Q: The target is a cyanobacterial FMN-dependent NADH:quinone oxidoreductase: MLSPDSKPRCLLHMDVSARVQGSYSRQLTQKFVSQWQQANPHHQIIYRDIGRFPIPHIDETWVAAYESEPEERTAEMQAAIALSDTLIDELFAADCYVMGIPMYNLTVPSTFKAYLDQVFRRDRTLQIVNGIPQGQLANKKLLVITTRKYNYRVGSGREDRDFLEPYLSAIFKVIGLTDISYIHADQLASALEREHSLAKATQMIHQLALNF

The starting nanobody, numbered sequentially, is: QVQLVESGGGLVQPGGSLRLSCVASGFTFSPYSSYGMGWFRQAPGKEREGLSRISLGGGEYTSYSDSVKGRFTISRDNAKNTVYLQMNSLKPEDTAVYYCARLRLGRLDPSSADYWGQGTQVTVSS

The predicted pose of the binder on its target:
């Protein structure tokens, strides 16, 4: 099977886990990135670690900047919204994304919510076209790797407690990210089940990385 | 005004080591930055070659060209606004002027560099 001569691409690699040591989501994203980069050594990585460096919450000055026309912002407003513009620029610059997102308290970690608040910007990641919001990150490929302590699948008795994937699918769609693949590693609190879950996730990573 | 100042070059015998430093001013090494810092080199009559880069934001992501992988190590000290290149097992073909650069989106490519240092000479001679 001949690999097509692919052009170099840019991947945004995001880690969200508050743990650095012992984080399964970080281990899995690293496996993906390593495999992906082996396919073309000229592939580029933008790395964003929001677990080690939590994203600040938006505040009153940020909201004032958001509500102002760019040319009318004060120096203080410009400074407040500068990180938002930086993060948005990364999203547009990359061709594809991999995000490692552990379940914290049934959904996304708080730093990831803060990241979303920073990047959901009218006239950047969203546009109103004929009264309808349109996401601006179309044609981007996204891999979400999630980790969970327990089994939340249908039949587990916990399925109504999983707000991670439903929230991610809904919120990404708002900004136009609809080409989403999921790899879920669950039951990581059980030593026996953990090995199986990680092996399955690794197999899926190898399959996806070669053509991502 | 952004400035990058390299130091630590000099004459060294084959197999030796040098540590280059690049002190940045006019901007701060922020963990939220989308920039990276990189090391390049240019030997007489050759094109400028990317060697290594390190991200400034989002944690520390490093990469290396094949020609230096395993021998050179890039690092940074944000408190000193400084990036380093530890060069071990130096060879005569490492003789060049070494440049520090600030890289848009951390891309190790001359066209991604928006600021360059003045360069520091490294000579590896027996």
């Amino acid at each position: 099977m001949l690999s097509p001569d692919s052009k170099p691409r840019c991947l945004l690699h995001m880690d969200v886990s508050a743990r650095v040591q012992g984080s399964y989501s970080r281990q899995l994203t690293q496996k993906f990135v390593s495999q992906w980069q082996q396919a073309n050594p000229h592939h580029q990585i933008i790395y964003r670690d929001i677990g080690r460096f939590p994203i600040p919450h938006i505040d009153e000055t940020w909201v004032a900047a958001y509500e102002s026309e760019p040319e009318e912002r004060t120096a203080e407003m410009q400074a407040a919204i500068a990180l938002s513009d930086t993060l948005i620029d990364e999203l547009f610059a990359a061709d594809c994304y991999v995000m490692g997102i552990p379940m914290y308290n049934l959904t996304v970690p708080s730093t990831f919510k803060a990241y979303l608040d920073q990047v959901f910007r009218r006239d950047r990641t969203l546009q109103i076209v004929n009264g309808i919001p349109q996401g601006q990150l179309a044609n981007k490929k996204l891999l979400v790797i999630t980790t969970r302590k327990y089994n939340y699948r249908v039949g587990s008795g916990r399925e109504d407690r999983d707000f991670l994937e439903p929230y991610l699918s809904a919120i990404f769609k708002v900004i136009g990210l609809t080409d989403i693949s999921y790899i879920h590693a669950d039951q990581l609190a059980s030593a026996l089940e953990r090995e199986h879950s990680l092996a399955k996730a690794t197999q899926m990573i190898h399959q996806l990385a070669l053509n991502f | 005004q952004v400035q990058l100042v390299e130091s630590g070059g000099g004459l060294v015998q084959p197999g030796g080591s040098l540590r280059l430093s690049c002190v940045a001013s006019g901007f701060t090494f922020s963990p939220y930055s989308s920039y990276g810092m990189g090391w390049f080199r240019q030997a007489p009559g050759k094109e400028r070659e990317g060697l290594s880069r390190i991200s400034l934001g989002g944690g520390e992501y490093t990469s290396y060209s094949d020609s230096v992988k395993g021998r050179f190590t890039i690092s940074r000290d944000n408190a000193k606004n400084t990036v380093y290149l530890q060069m071990n097992s130096l060879k005569p073909e490492d003789t060049a002027v070494y440049y520090c650069a600030r890289l848009r989106l951390g891309r190790l490519d001359p066209s991604s560099a928006d600021y360059w240092g003045q360069g520091t000479q490294v000579t590896v001679s027996s």

A: All structures and binding effects here come from computation, not measurement.

Q: Does changing the binder's proline 31 to glycine, serine 33 to asparagine and arginine 107 to valine alter its hold?

A: Yes, its predicted hold is far weaker. Binder Pro31 originally rests against target Phe53 and forms a backbone hydrogen bond with target Arg48. Glycine might loosen this CDR1 loop, but the mutant cannot be placed reliably, and no single substitution can be blamed.

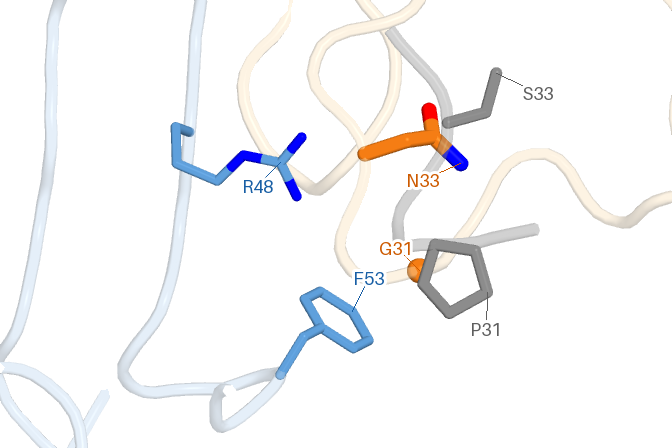
Proline 31 to glycine and serine 33 to asparagine near target Arg48 and Phe53, with old side chains gray, new ones orange and target residues blue. Each close-up shows one of several predicted models, with close polar atoms joined by dashes; the text goes by what most predictions agree on, which may be fewer bonds.

Q: Would serine 55 to glutamine, glycine 106 to alanine and arginine 107 to leucine be a step backward?

A: No, a predicted step forward, and this becomes the working design. Binder Ser55 has no lasting contact, whereas the longer glutamine reaches target Tyr47 and hydrogen-bonds to its backbone. In CDR3, Leu107 settles against target Gln44, Ala106 grazes it, and Leu108 gains a backbone hydrogen bond to it. These gains apparently outweigh two lost CDR1 contacts.

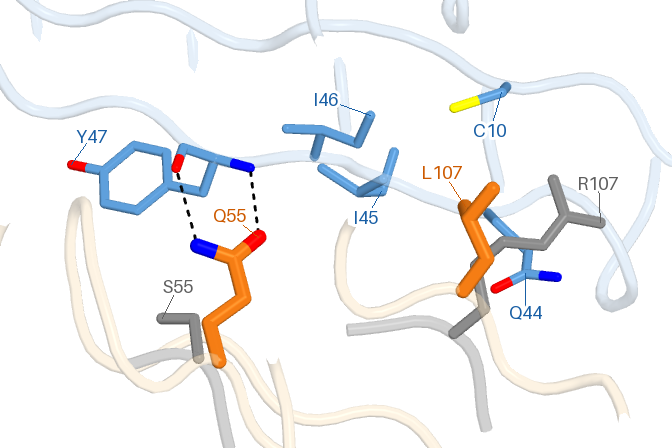
Arginine 107 to leucine and serine 55 to glutamine near target Gln44 and Tyr47.

Q: Does leucine 107 to alanine reduce the hold?

A: Yes, the modelled hold is reduced. Alanine only brushes target Gln44, and binder Leu108 loses its hydrogen bond there, although the two CDR1 contacts return. Leucine's bulk probably helps seat the neighboring backbone, and it stays.

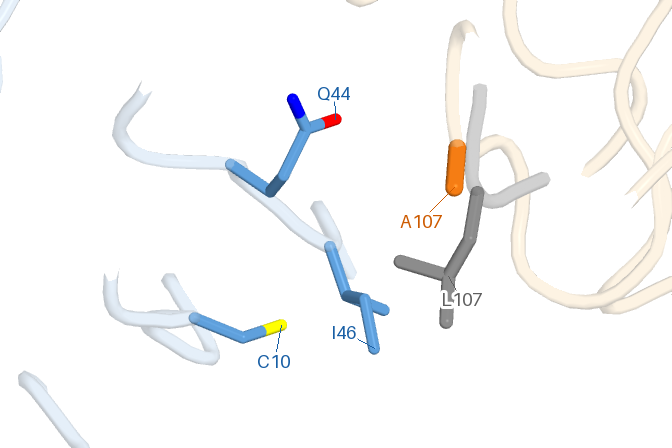
Leucine 107 to alanine near target Cys10, Gln44 and Ile46.

Q: Would one expect weaker binding from glutamine 55 to leucine, tyrosine 61 to phenylalanine and alanine 106 to serine?

A: Yes, much weaker binding is expected, with no dependable bound arrangement. In the working design, binder Gln55 hydrogen-bonds to target Tyr47's backbone, and binder Tyr61 to target Gln37. Neither replacement side chain can do this, which may explain the loss.

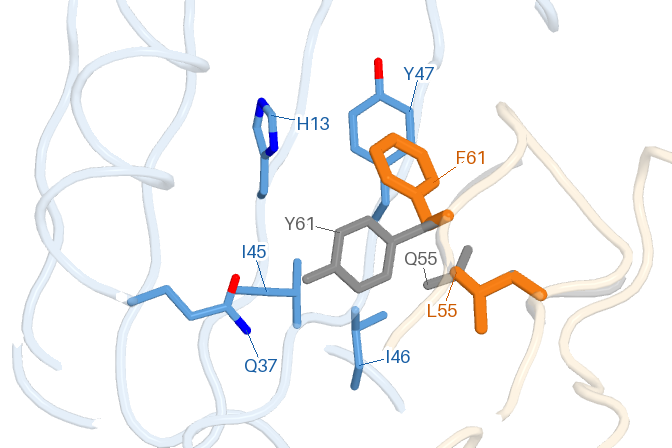
Tyrosine 61 to phenylalanine and glutamine 55 to leucine, overlaid on the earlier design's pose, near target Gln37 and Tyr47.

Q: With glycine 58 to asparagine and serine 112 to leucine, does the binder hold on differently?

A: Yes, it is predicted to hold on far better, and both substitutions enter the working design. Binder Gly58 offers only a backbone hydrogen bond to target Asp49; asparagine bonds to that backbone while also nestling against target Arg48 and Asp49. Binder Pro31 and Ser33 gain backbone bonds to target Arg48, and binder Ser34 meets target Glu90. Position 112 makes no stable contact either way, so asparagine is the likelier contributor, though it is not isolated.

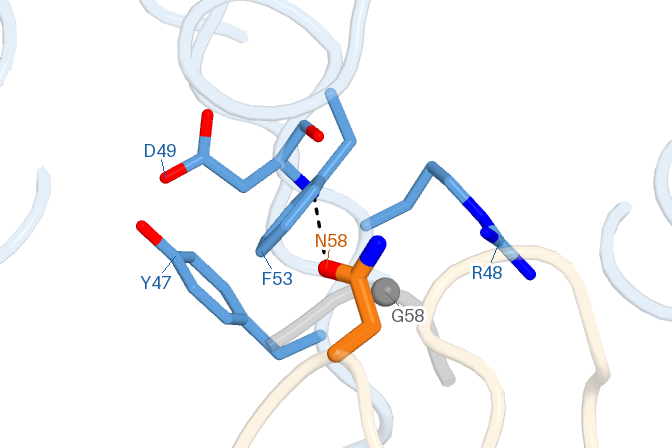
Glycine 58 to asparagine near target Arg48 and Asp49.

Q: Would arginine 53 to glutamine with tyrosine 61 to phenylalanine set the binder back?

A: Yes, predicted binding worsens sharply, and the mutant's placement is uncertain. In the working design, Arg53 hydrogen-bonds to target Gln44 and the backbone of target Ile45, while binder Tyr61 now bonds to target His13. Glutamine's shorter reach and phenylalanine's missing hydroxyl could each matter.

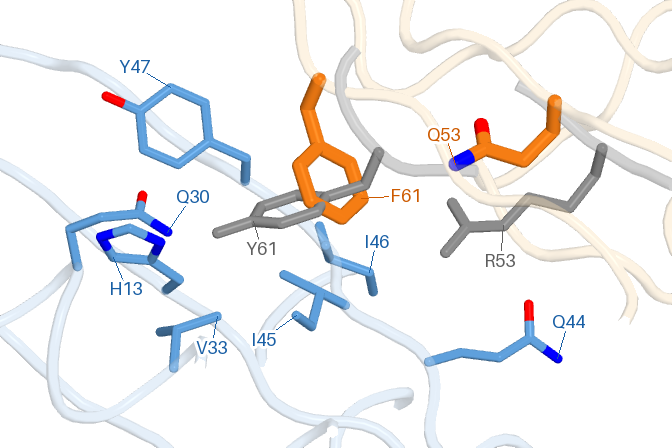
Tyrosine 61 to phenylalanine and arginine 53 to glutamine near target His13, Gln44 and Ile45.

Q: Do serine 33 to tryptophan, arginine 53 to glutamine and glutamine 55 to phenylalanine loosen the hold?

A: Yes, the computed hold drops greatly, and no convincing complex emerges. The three original residues all hydrogen-bond along the target strand from Gln44 to Arg48. Two bulky rings and the loss of arginine plausibly disrupt that polar fit.

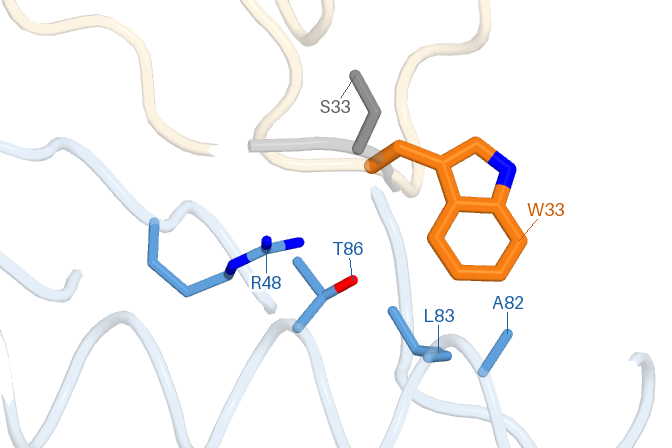
Serine 33 to tryptophan near target Arg48, Leu83 and Thr86.

Q: Should we anticipate poorer binding from glycine 59 to alanine, tyrosine 61 to tryptophan and leucine 105 to isoleucine?

A: Yes, far poorer binding is predicted. Binder Trp61 still lies against target Val33, Ile45 and Tyr47 but lacks tyrosine's bond to target His13. Binder Ala59 gains contact with target Tyr47, while its neighbor Asn58 loses target Arg48 and Asp49. Binder Ile105 keeps leucine's partners, so added bulk in CDR2 seems the likelier trouble.

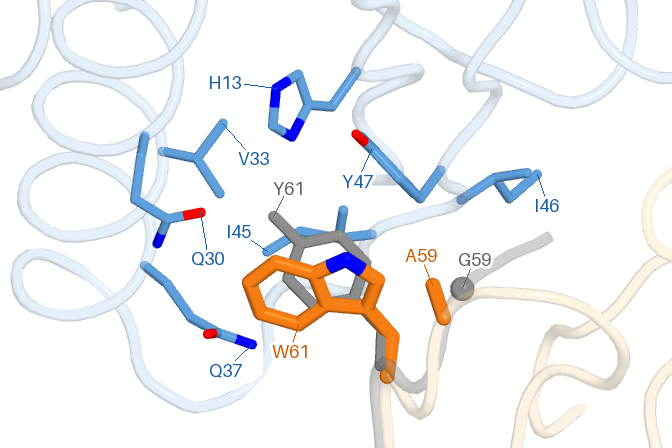
Tyrosine 61 to tryptophan and glycine 59 to alanine near target His13, Val33 and Tyr47.

Q: Does asparagine 58 to phenylalanine change the hold?

A: Yes, the binder is predicted to lose some hold. The ring keeps contact with target Arg48 and Asp49 and adds target Tyr47 and Phe53, but gives up the hydrogen bond to Asp49's backbone. Touching more residues apparently does not make up for a polar interaction here.

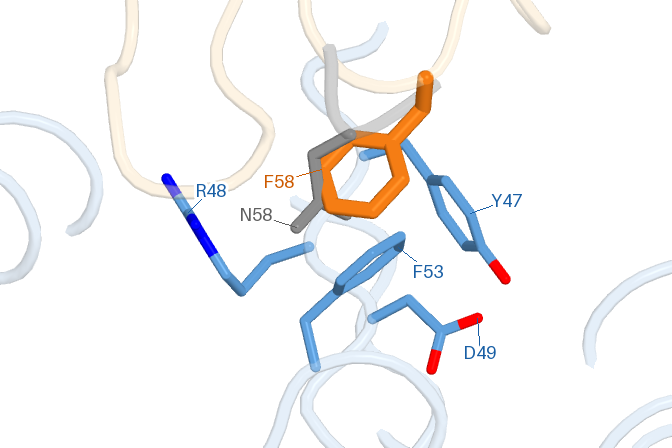
Asparagine 58 to phenylalanine near target Tyr47, Arg48, Asp49 and Phe53.

Q: Would glutamine 55 to asparagine with leucine 105 to tyrosine be a step backward?

A: Yes, a large one in the predictions, leaving no trustworthy pose. Asparagine may be too short to reach target Tyr47's backbone as glutamine does, and tyrosine may crowd leucine's spot against target Asp89, Glu90 and Ala93.

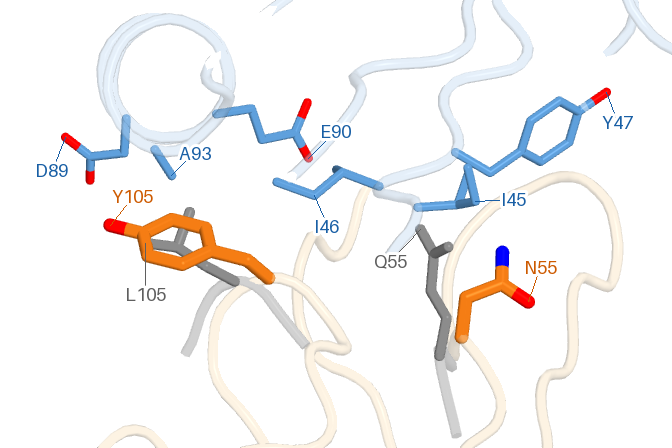
Leucine 105 to tyrosine and glutamine 55 to asparagine near target Tyr47, Glu90 and Ala93.

Q: Does leucine 105 to isoleucine alone reduce the hold?

A: No, the predicted hold becomes firmer, making this the working design. Isoleucine keeps target Asp89, Glu90 and Ala93 and adds target Ile46. Branching nearer the backbone seems to suit this spot between helix and strand. The earlier mutant containing it presumably suffers from its other substitutions.

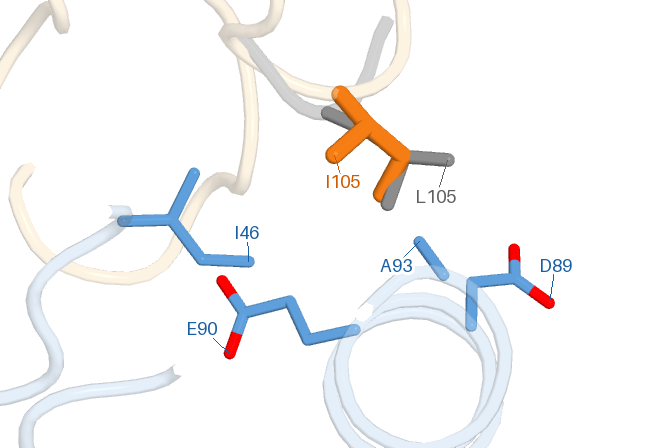
Leucine 105 to isoleucine near target Ile46, Asp89, Glu90 and Ala93.

Q: Would one expect asparagine 58 to aspartate to bind less well?

A: No, comparable binding is expected, so asparagine stays. Aspartate trades asparagine's contacts for packing against target Tyr47 and Phe53 and a salt bridge with target Arg52. Its negative charge also sits near target Asp49, so gains and losses may cancel.

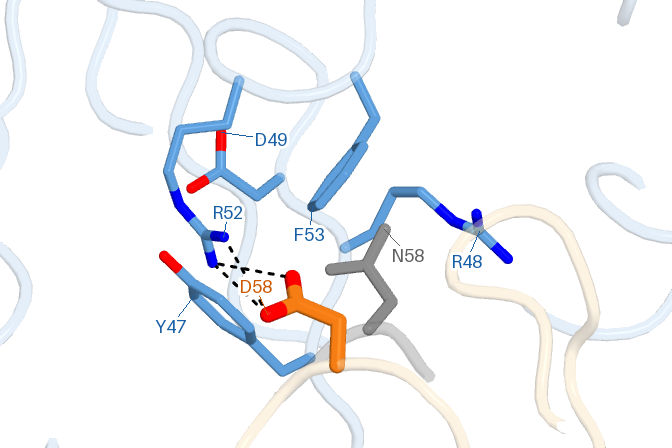
Asparagine 58 to aspartate near target Asp49, Arg52 and Phe53.

Q: If we swap glutamine 55 to asparagine, asparagine 58 to glycine and isoleucine 105 to leucine, is the hold different?

A: Yes, the modelled hold is far weaker. Binder Asn55 merely skims target Tyr47, without the backbone bond, and binder Gly58 lets go of target Arg48 and Asp49. Binder Leu105 loses target Asp89, while binder Pro31, Arg53 and Tyr61 each lose a hydrogen bond, suggesting that the loosening spreads.

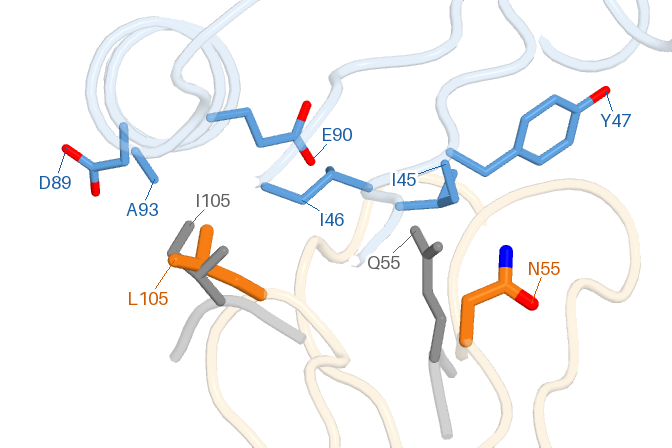
Isoleucine 105 to leucine and glutamine 55 to asparagine near target Ile46, Tyr47 and Asp89.

Q: Would serine 34 to histidine be a setback?

A: Yes, predicted binding worsens greatly. Histidine keeps serine's contact with target Glu90 and adds a hydrogen bond to target Thr86. However, binder Pro31, Ser33 and Asn58 all lose interactions with target Arg48. The larger side chain probably gains its bond at the cost of shifting CDR1.

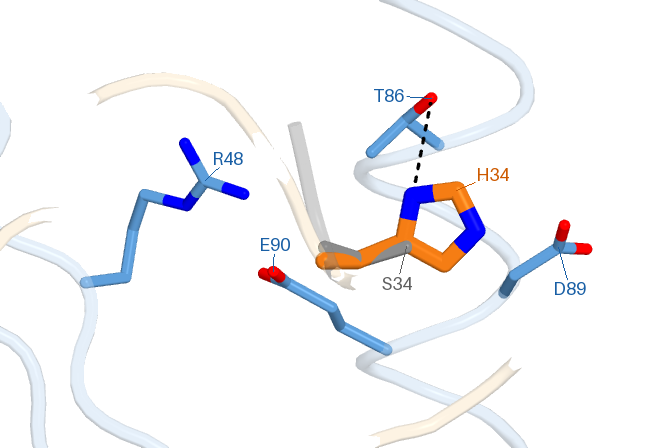
Serine 34 to histidine near target Arg48, Thr86 and Glu90.

Q: Do serine 33 to glycine, arginine 53 to lysine and leucine 108 to glycine weaken the hold?

A: Yes, the computed hold is much reduced. Binder Gly33 preserves the backbone bond to target Arg48, but lysine, despite its matching charge, loses arginine's bonds to target Gln44 and Ile45. Binder Gly108 also loses the backbone bond to target Gln44, perhaps through added flexibility.

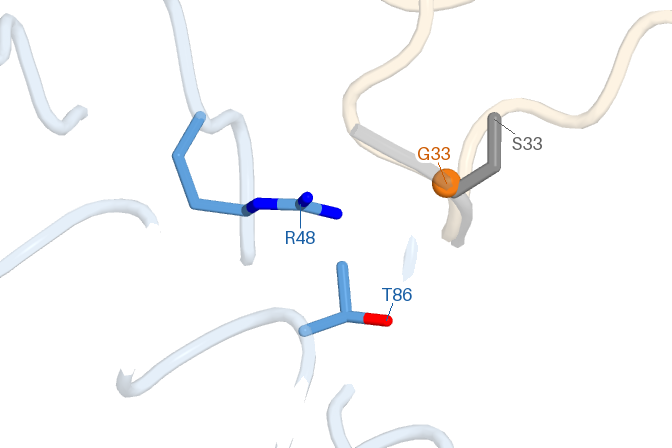
Serine 33 to glycine near target Arg48 and Thr86.

Q: Which design comes out best overall?

A: The working design, predicted to bind far better than the start, with a confidently modelled interface. It carries serine 55 to glutamine, glycine 58 to asparagine, leucine 105 to isoleucine, glycine 106 to alanine, arginine 107 to leucine and serine 112 to leucine: QVQLVESGGGLVQPGGSLRLSCVASGFTFSPYSSYGMGWFRQAPGKEREGLSRIQLGNGEYTSYSDSVKGRFTISRDNAKNTVYLQMNSLKPEDTAVYYCARLRIALLDPSLADYWGQGTQVTVSS

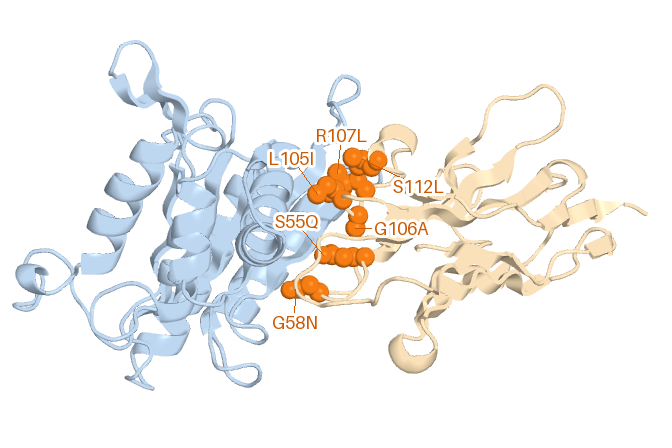
The whole final complex, with the target pale blue, the binder pale orange and side chains that differ from the start as orange spheres.

Q: What does this target want from a binder?

A: The predictions favor hydrogen bonds along the target strand from Gln44 to Asp49, especially to its backbone. In the binder's CDR2, that means arginine at 53, glutamine at 55 and a compact polar residue, asparagine or aspartate, at 58, with tyrosine at 61 reaching target His13. In CDR3, they favor isoleucine at 105 and leucine at 107 around target Ile46, with binder Leu108's backbone bonded to target Gln44. In CDR1, they favor a small serine at 34, with Pro31 and Ser33 bonded to target Arg48 and binder Tyr32 against target Phe53 and Leu83.

They disfavor histidine at binder position 34, phenylalanine at 58 and alanine at 107. Replacing the binder's Arg53, Gln55 or Tyr61, even conservatively, also looks costly, though that evidence comes only from combined substitutions.